Researcher: The target is a bacterial alcohol dehydrogenase: MSNVTETDAAVRGVFGRTVMVAGATGEAGHAVCAALADAGANVVAVGSKMDKLAGVRAEHRFVCDLADGGAVEELVRAVHHEVGSVDGLIHLVGGWRSGHADRDWVWLEERVMTTLRHTSAALRNDLGASEAGRLAIVSSTAVDKPTWGNANYATLKGAAETWVASIASAWAKPGNSAAVSFVVKALGDEEGFTPVEMLAERVVSLWDAPAFVLNGQRIRL

The starting minibinder is: MTAEAFRHGDAVYVAFRDDDGYIYDIGKVPVRPGERVRAEVTDTALTLELDDRTATFPFQPLR

Co-folded model of the target and the binder:
Amino acid sequence: MSNVTETDAAVRGVFGRTVMVAGATGEAGHAVCAALADAGANVVAVGSKMDKLAGVRAEHRFVCDLADGGAVEELVRAVHHEVGSVDGLIHLVGGWRSGHADRDWVWLEERVMTTLRHTSAALRNDLGASEAGRLAIVSSTAVDKPTWGNANYATLKGAAETWVASIASAWAKPGNSAAVSFVVKALGDEEGFTPVEMLAERVVSLWDAPAFVLNGQRIRL
Amino acid sequence: MTAEAFRHGDAVYVAFRDDDGYIYDIGKVPVRPGERVRAEVTDTALTLELDDRTATFPFQPLR
Repeated sequence: MSNVTETDAAVRGVFGRTVMVAGATGEAGHAVCAALADAGANVVAVGSKMDKLAGVRAEHRFVCDLADGGAVEELVRAVHHEVGSVDGLIHLVGGWRSGHADRDWVWLEERVMTTLRHTSAALRNDLGASEAGRLAIVSSTAVDKPTWGNANYATLKGAAETWVASIASAWAKPGNSAAVSFVVKALGDEEGFTPVEMLAERVVSLWDAPAFVLNGQRIRL
Repeated sequence: MTAEAFRHGDAVYVAFRDDDGYIYDIGKVPVRPGERVRAEVTDTALTLELDDRTATFPFQPLR
């Protein structure tokens, strides 16, 4: 008997679920979409430019400026029409800028917070009503050990975690939905960093445990 | 490091936590209907004692 026999292979919990990936065109977005697709999810990839979405492994691709609340409302209506209800929101929109300069605060706030608030608010009813609702962001160890040299970044990631925790509080009764924060030092292949493939596998695994184990948790990668 | 075990449906789920309280892994141990499960946490591992077997999960170092 061989462990490679696949006649009884377990189906992943995300199989058949509709998962939106916001910020799908970066390295993390490609990896997350590919892992979700490999696991049989119905992937809805969202990015700002269609040519950058062309290589993303997703059954559905949408262009949307997620910093524009009206555009996000239109996006969700289009997704409802073309795809149906959404079971997962994986928010990967972000970036990094060091320091505490005002212009870098504005740049980070739009990407880390504004896009998160728009997408999570527009999908909150979908995710809360799903039999397997999942919301996830990528946060940072900088939240735990802030410095003046990362003050904007650490502050905004902390705010994002608080936003996710606020959504999690609405799902605190035993139910089907969970909101989580993945915590990394950084995404990448350098020593001590989290490879994007590891993030992608942990995203898929969000559907392999009950929501009550996950909801409101910070998950170190 | 520590761990918590949760029986749900046909499995026991184990959440492993670092000293900061973050989950760093979740395990799943299938269980039979009516099977008794006893969990013991030591300095180095979580052990599940089942009716006719034992499952031990060493804590993993963080990076």

Modeller: All structures here are predicted, and every binding outcome is computed from them rather than measured.

Researcher: Is D20E+I23V favourable or unfavourable for binding?

Modeller: Unfavourable, the prediction says. In a binder loop, Glu20 keeps the salt bridge to target Arg220. On the third strand, Val23 still touches target Gln217 and forms backbone hydrogen bonds with Arg218 and Arg220. Binder Ile26 loses target Ala209, but the contacts offer no clear explanation.

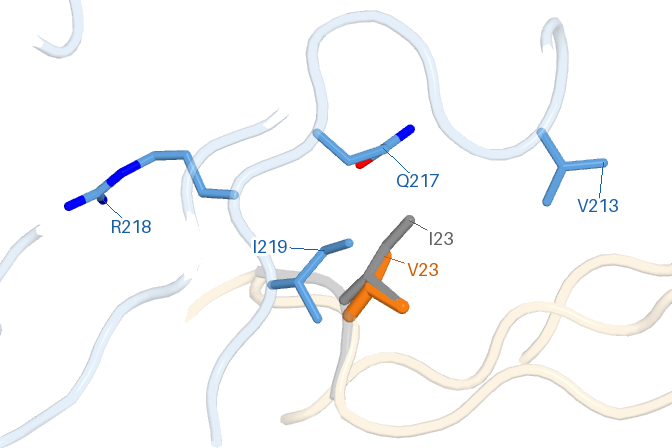
I23V near target Gln217 and Arg218, with the old side chain gray, the new one orange and target residues blue. Here and below, any dashes link polar atoms that lie close in one sampled model; the text goes by what most predictions agree on, which may be fewer bonds.

Researcher: Weaker or stronger with F6Y+Y22W+L62R?

Modeller: Predicted stronger, so this becomes the parent sequence. The binder's first-strand Tyr6 still lies against target Phe212 and Val213. Third-strand Trp22 gives up tyrosine's hydrogen bonds to target Asp144 and Arg218, but rests against both, keeps Arg220 and reaches Val183. That broader nonpolar contact may help, though no mutation is isolated. Loop residue Arg62 touches target Arg220 despite their like charges.

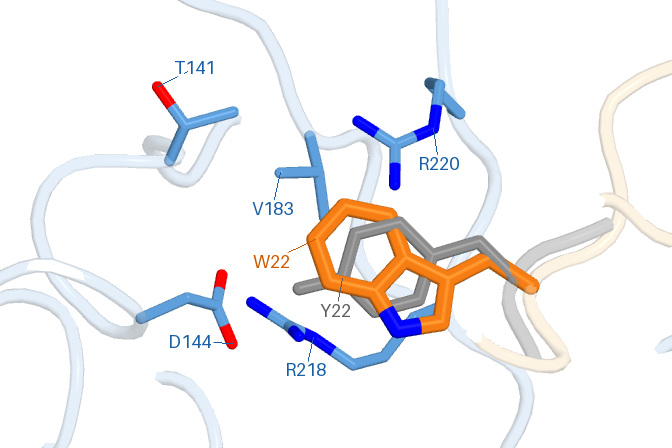
Y22W among target Asp144, Val183, Arg218 and Arg220.

Researcher: I need a binder at least as good as the parent sequence. Does D18Q+I23Q+D25L clear that bar?

Modeller: No, it is predicted to fall far short, with no reliable placement on the target. In the parent, the binder's second-strand Asp18 pairs with target Arg220, while Ile23 touches Gln217 and Asp25 touches Ser2. Removing both acids and making position 23 polar could each contribute.

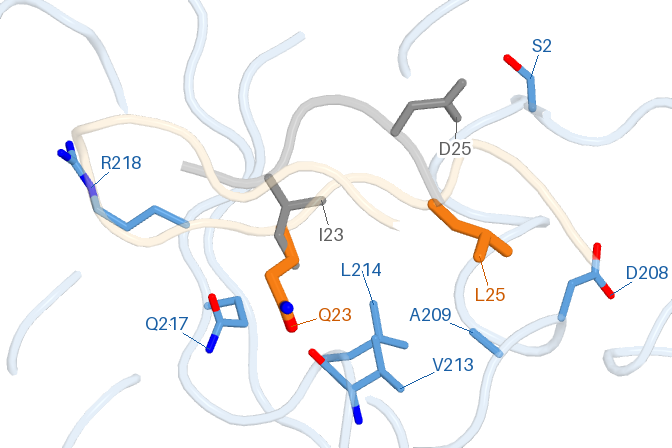
I23Q and D25L overlaid on the parent's pose, near target Ser2, Val213 and Gln217.

Researcher: I23F+I26V would impair recognition of the target. True?

Modeller: True, and severely in the prediction, which leaves the docking uncertain. Both isoleucines sit on the binder's third strand, Ile26 against target Ala209 and Leu214. Phenylalanine may crowd target Gln217, while valine may be too short.

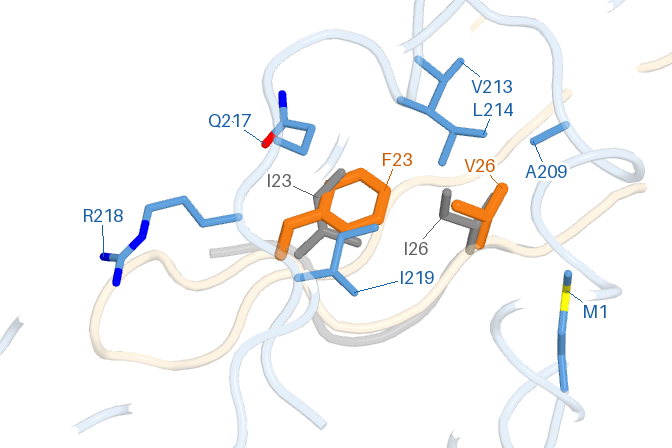
I23F and I26V near target Ala209, Leu214 and Gln217.

Researcher: Is the Y13I+I23Y mutant a stronger binder?

Modeller: No, it is predicted to be much weaker, without a trustworthy pose. The binder's second-strand Tyr13 had covered target Ala209 and Pro210, and isoleucine lacks its flat face. Position 23 again receives a ring, possibly too bulky there.

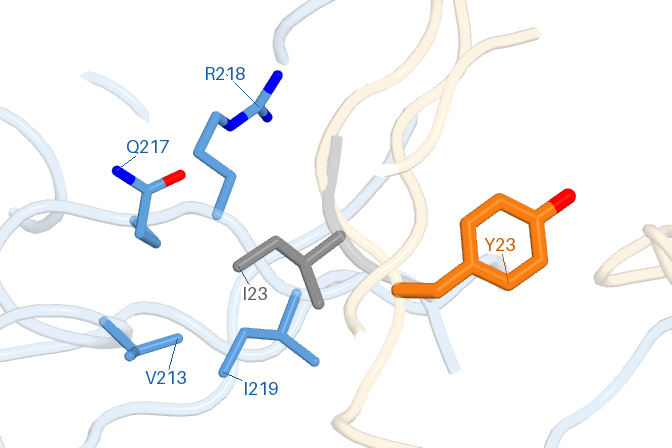
I23Y overlaid on the parent's pose, near target Val213 and Gln217.

Researcher: Does W22F+G27A+R62L leave the target bound more firmly than the parent sequence does?

Modeller: No, less firmly in the model. Binder Phe22 keeps target Val183, Arg218 and Arg220 but misses Asp144. Ala27, on the same strand, grazes target Val4 instead of Met1. Leu62 has no lasting contact, and binder Arg63 leaves target Met198, so the loosened tail may matter.

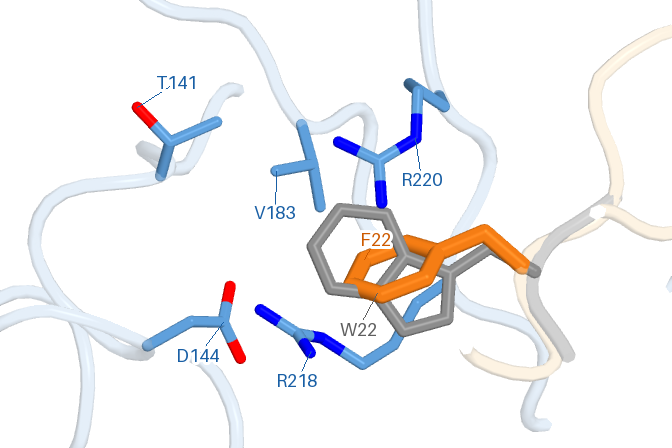
W22F among target Asp144, Val183, Arg218 and Arg220.

Researcher: How does Y13E+F57H+R63L affect binding?

Modeller: Very unfavourably by prediction, and no convincing complex emerges. Binder Glu13 puts a charge where a ring covered nonpolar target Ala209 and Pro210. The tail's Arg63 had touched target Met198. Phe57, on the binder's sixth strand, had no stable target contact, so any effect there is probably indirect.

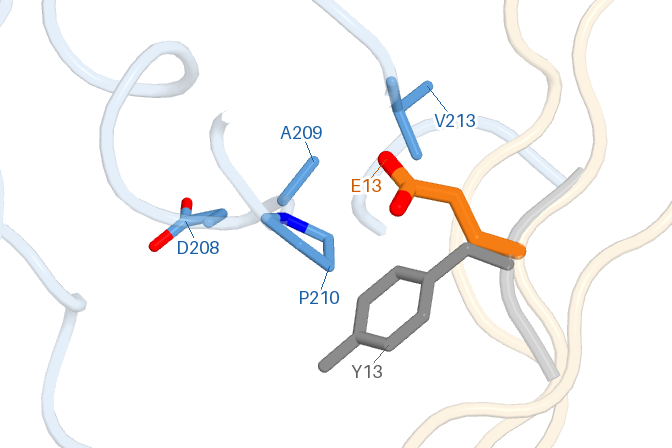
Y13E overlaid on the parent's pose, near target Asp208, Ala209 and Pro210.

Researcher: Is the binder weaker or stronger with H8S+D20E+W22Y?

Modeller: Weaker, as modelled. On the binder's first strand, Ser8 keeps target Phe212 but loses Pro210. Glu20 holds the salt bridge, and Tyr22 regains hydrogen bonds to target Asp144 and Arg218. Binder Phe16 gains target Val4, while Arg63 loses Met198. The added hydrogen bonds apparently do not offset the other changes.

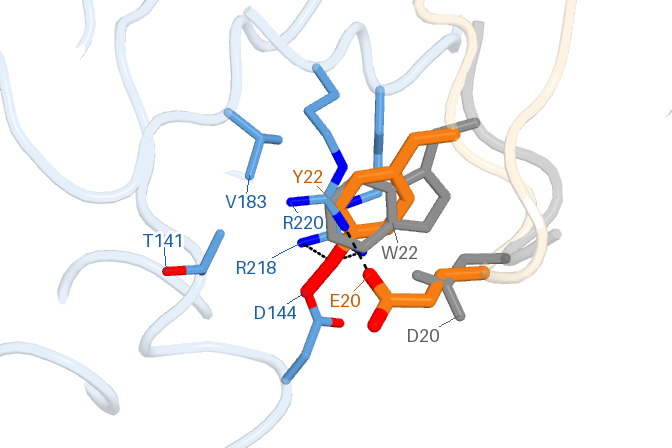
W22Y and D20E near target Asp144, Arg218 and Arg220.

Researcher: Does Y13L+I26T at least match the parent sequence?

Modeller: No, it is predicted to be far worse, with an unresolved binding position. Binder Tyr13 and Ile26 had together covered target Ala209, Pro210 and Leu214. Losing the ring and adding a small polar residue plausibly leaves that hydrophobic patch poorly covered.

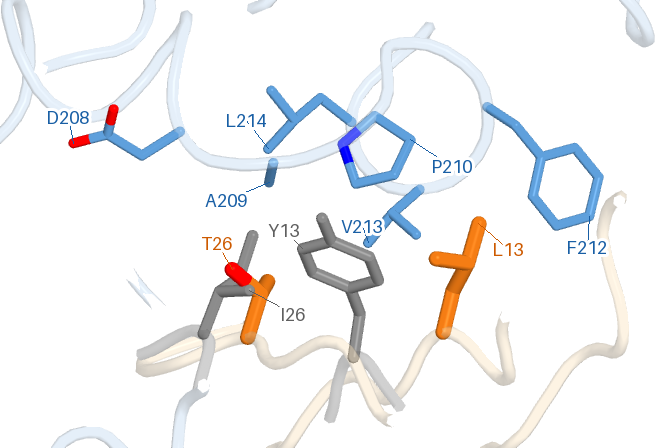
I26T and Y13L near target Ala209, Pro210 and Leu214.

Researcher: Would Y24R+R62L impair recognition?

Modeller: Yes, the predicted impairment is large. The binder's third-strand Arg24 keeps the backbone hydrogen bond to target Arg202 and bonds to Arg220's backbone, but brings positive charge beside that arginine. Binder Asp18 and Asp20 both lose their salt bridges to it, a likely cost. Leu62 disengages, although binder Ile23 gains target Ile219.

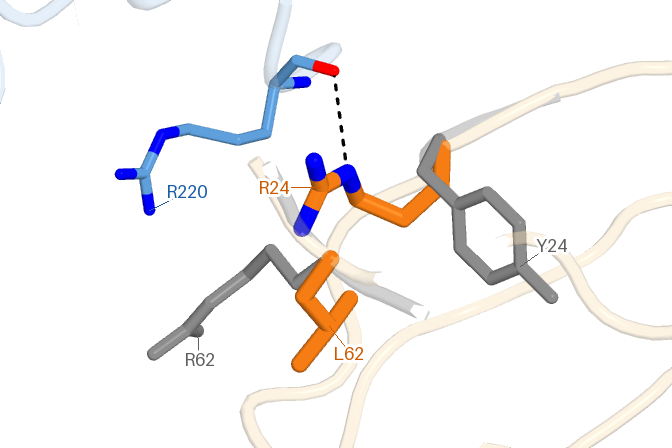
Y24R and R62L beside target Arg220.

Researcher: Does H8S+Y13W make a stronger binder?

Modeller: No, a much weaker one is predicted. Binder Trp13 keeps target Ala209 and Pro210 and adds Asp208. However, Ser8 again misses target Pro210, and binder Tyr6 loses Val213. The smaller residue at 8 or the bulkier ring at 13 may spoil the fit.

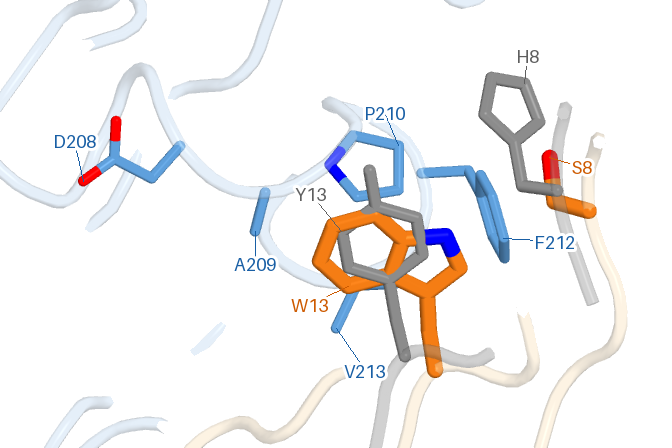
Y13W and H8S near target Asp208, Pro210 and Phe212.

Researcher: I'm curious whether D18I+Y24N+K28R holds the target more firmly.

Modeller: Far less firmly, by prediction, and its placement is doubtful. Binder Ile18 cannot form a salt bridge with target Arg220. Tyr24 bonded to target Arg202 through backbone, so its ring's role is unclear. Lys28, further along that binder strand, had no persistent contact.

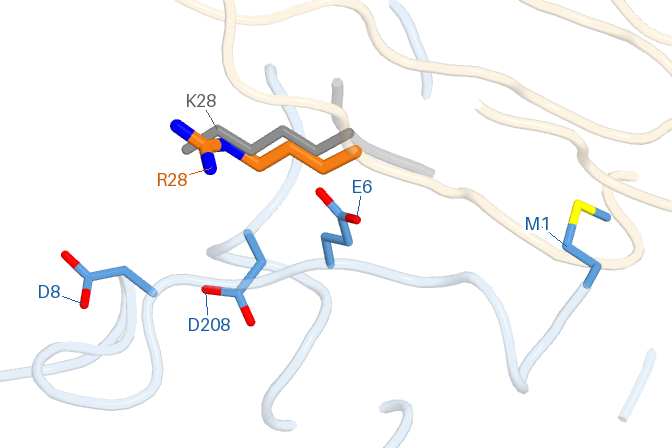
K28R near target Glu6, Asp8 and Asp208.

Researcher: Is W22Q+I26V+V29T favourable for binding?

Modeller: It is predicted to be strongly unfavourable. Binder Gln22 keeps target Arg218 and Arg220 but loses Asp144 and Val183. Val26 only brushes target Ala209 and Leu214, and third-strand position 29 stays off the target. The binder shifts, and Asp18 and Asp20 lose their salt bridges, perhaps because weaker hydrophobic anchoring lets it slide.

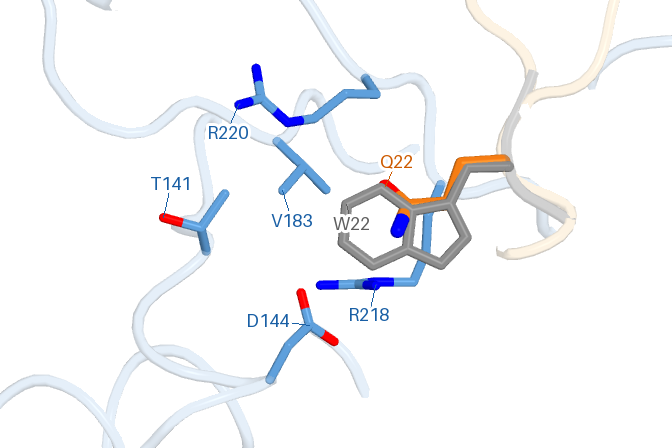
W22Q among target Asp144, Val183, Arg218 and Arg220.

Researcher: Stronger or weaker with D20Y+I26L+K28M?

Modeller: Much weaker in the prediction. Binder Tyr20 forfeits the salt bridge to target Arg220. Leu26 merely skims target Val213 and Leu214, suggesting that shape matters as well as hydrophobicity. Met28 stays disengaged, while binder Ile23 picks up target Ile219.

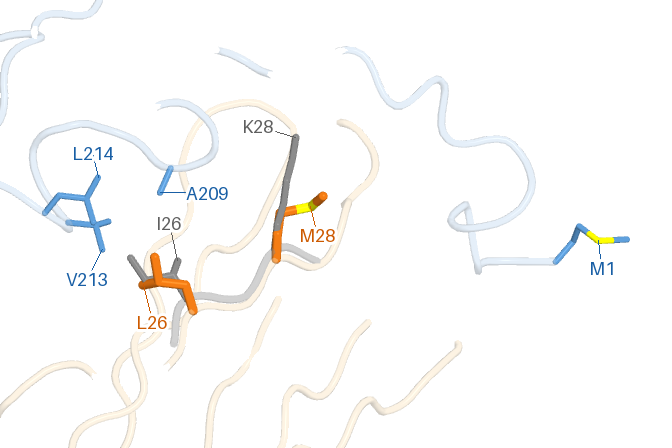
I26L and K28M near target Ala209, Val213 and Leu214.

Researcher: Is R17Y+I26S at least as good as the parent sequence?

Modeller: No, it is predicted to fall well below, with no dependable pose. The binder's second-strand Arg17 had hydrogen-bonded to target Gln217, which a rigid tyrosine may not manage. Ser26 offers target Leu214 little nonpolar surface.

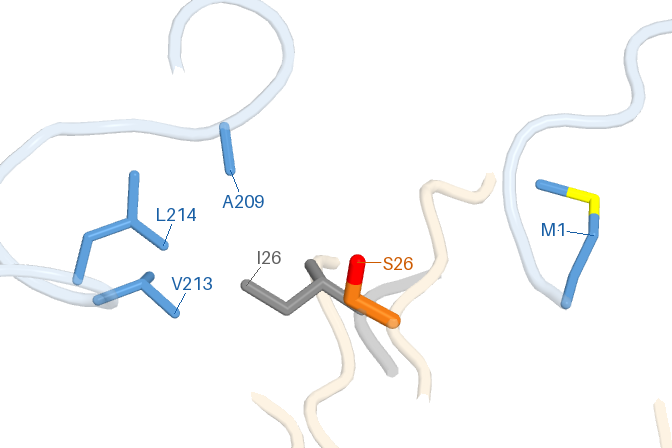
I26S overlaid on the parent's pose, near target Ala209 and Leu214.

Researcher: Y13W+I23P would harm recognition. True?

Modeller: True, the model predicts severe harm and cannot settle on a pose. Binder Ile23 pairs its backbone with target Arg218 and Arg220. Proline lacks the amide hydrogen and probably disrupts that strand pairing. Binder Trp13 may add to the cost.

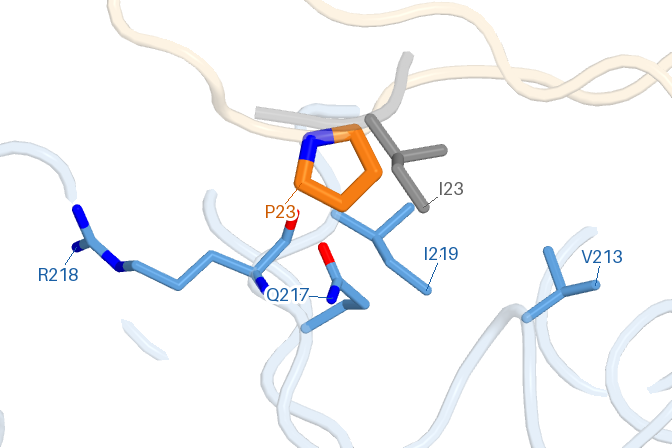
I23P overlaid on the parent's pose, near target Gln217, Arg218 and Ile219.

Researcher: Is K28Q+F57K+R62E a stronger binder?

Modeller: No, it is expected to be far weaker. Binder Gln28 grazes target Asp208, and Lys57 stays off the target. Glu62 might seem suited to target Arg220, yet loses that contact. The contacts hardly explain so large a drop; lysine at 57 could disturb the binder's fold.

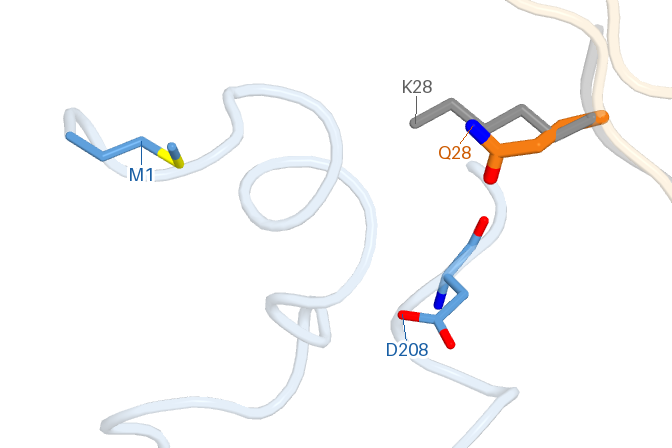
K28Q near target Met1 and Asp208.

Researcher: Does H8Y+W22M bind the target more firmly than the parent sequence?

Modeller: Yes, more firmly in the prediction, and both mutations are kept. Binder Tyr8 meets target Pro210 and Phe212 as histidine did, with a larger ring. Met22 drops target Asp144 but keeps Val183, Arg218 and Arg220. A flexible nonpolar chain may fit well along the arginine stems, though either mutation could supply the gain.

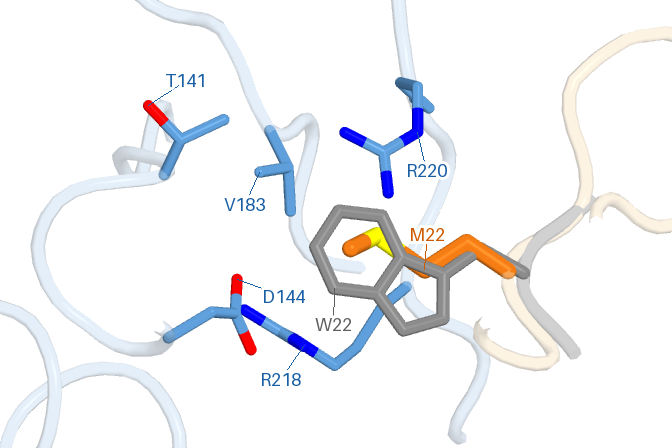
W22M among target Asp144, Val183, Arg218 and Arg220.

Researcher: Which design is best overall?

Modeller: That last mutant, F6Y+H8Y+Y22M+L62R relative to the start. It is predicted to bind far better than the starting design, with a confidently modelled interface: MTAEAYRYGDAVYVAFRDDDGMIYDIGKVPVRPGERVRAEVTDTALTLELDDRTATFPFQPRR

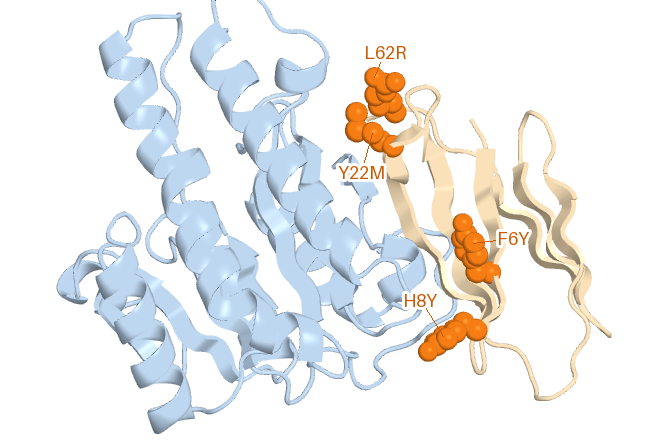
The final complex, with the target pale blue, the binder pale orange and side chains that differ from the start as orange spheres.

Researcher: What does this target want from a binder?

Modeller: The predictions favour a strand that pairs with target Arg218 and Arg220 through binder Ile23, with Tyr24's backbone bonded to target Arg202. They favour binder tyrosines at 6, 8 and 13, plus Ile26, over the hydrophobic patch spanning target Ala209 to Leu214. Binder position 22 suits a sizeable nonpolar side chain, such as methionine or tryptophan, reaching target Val183.

The preferred polar contacts are binder Asp18 and Asp20 to target Arg220, Arg17 to target Gln217, and Asp25 to target Ser2. Binder Arg62 is worth keeping despite its charge.

Because mutations always came in groups, individual blame is uncertain. Still, the predictions argue against replacing binder Tyr13, Ile23 or Ile26, shrinking position 8, removing the acids at 18 and 20, or putting positive charge at 24.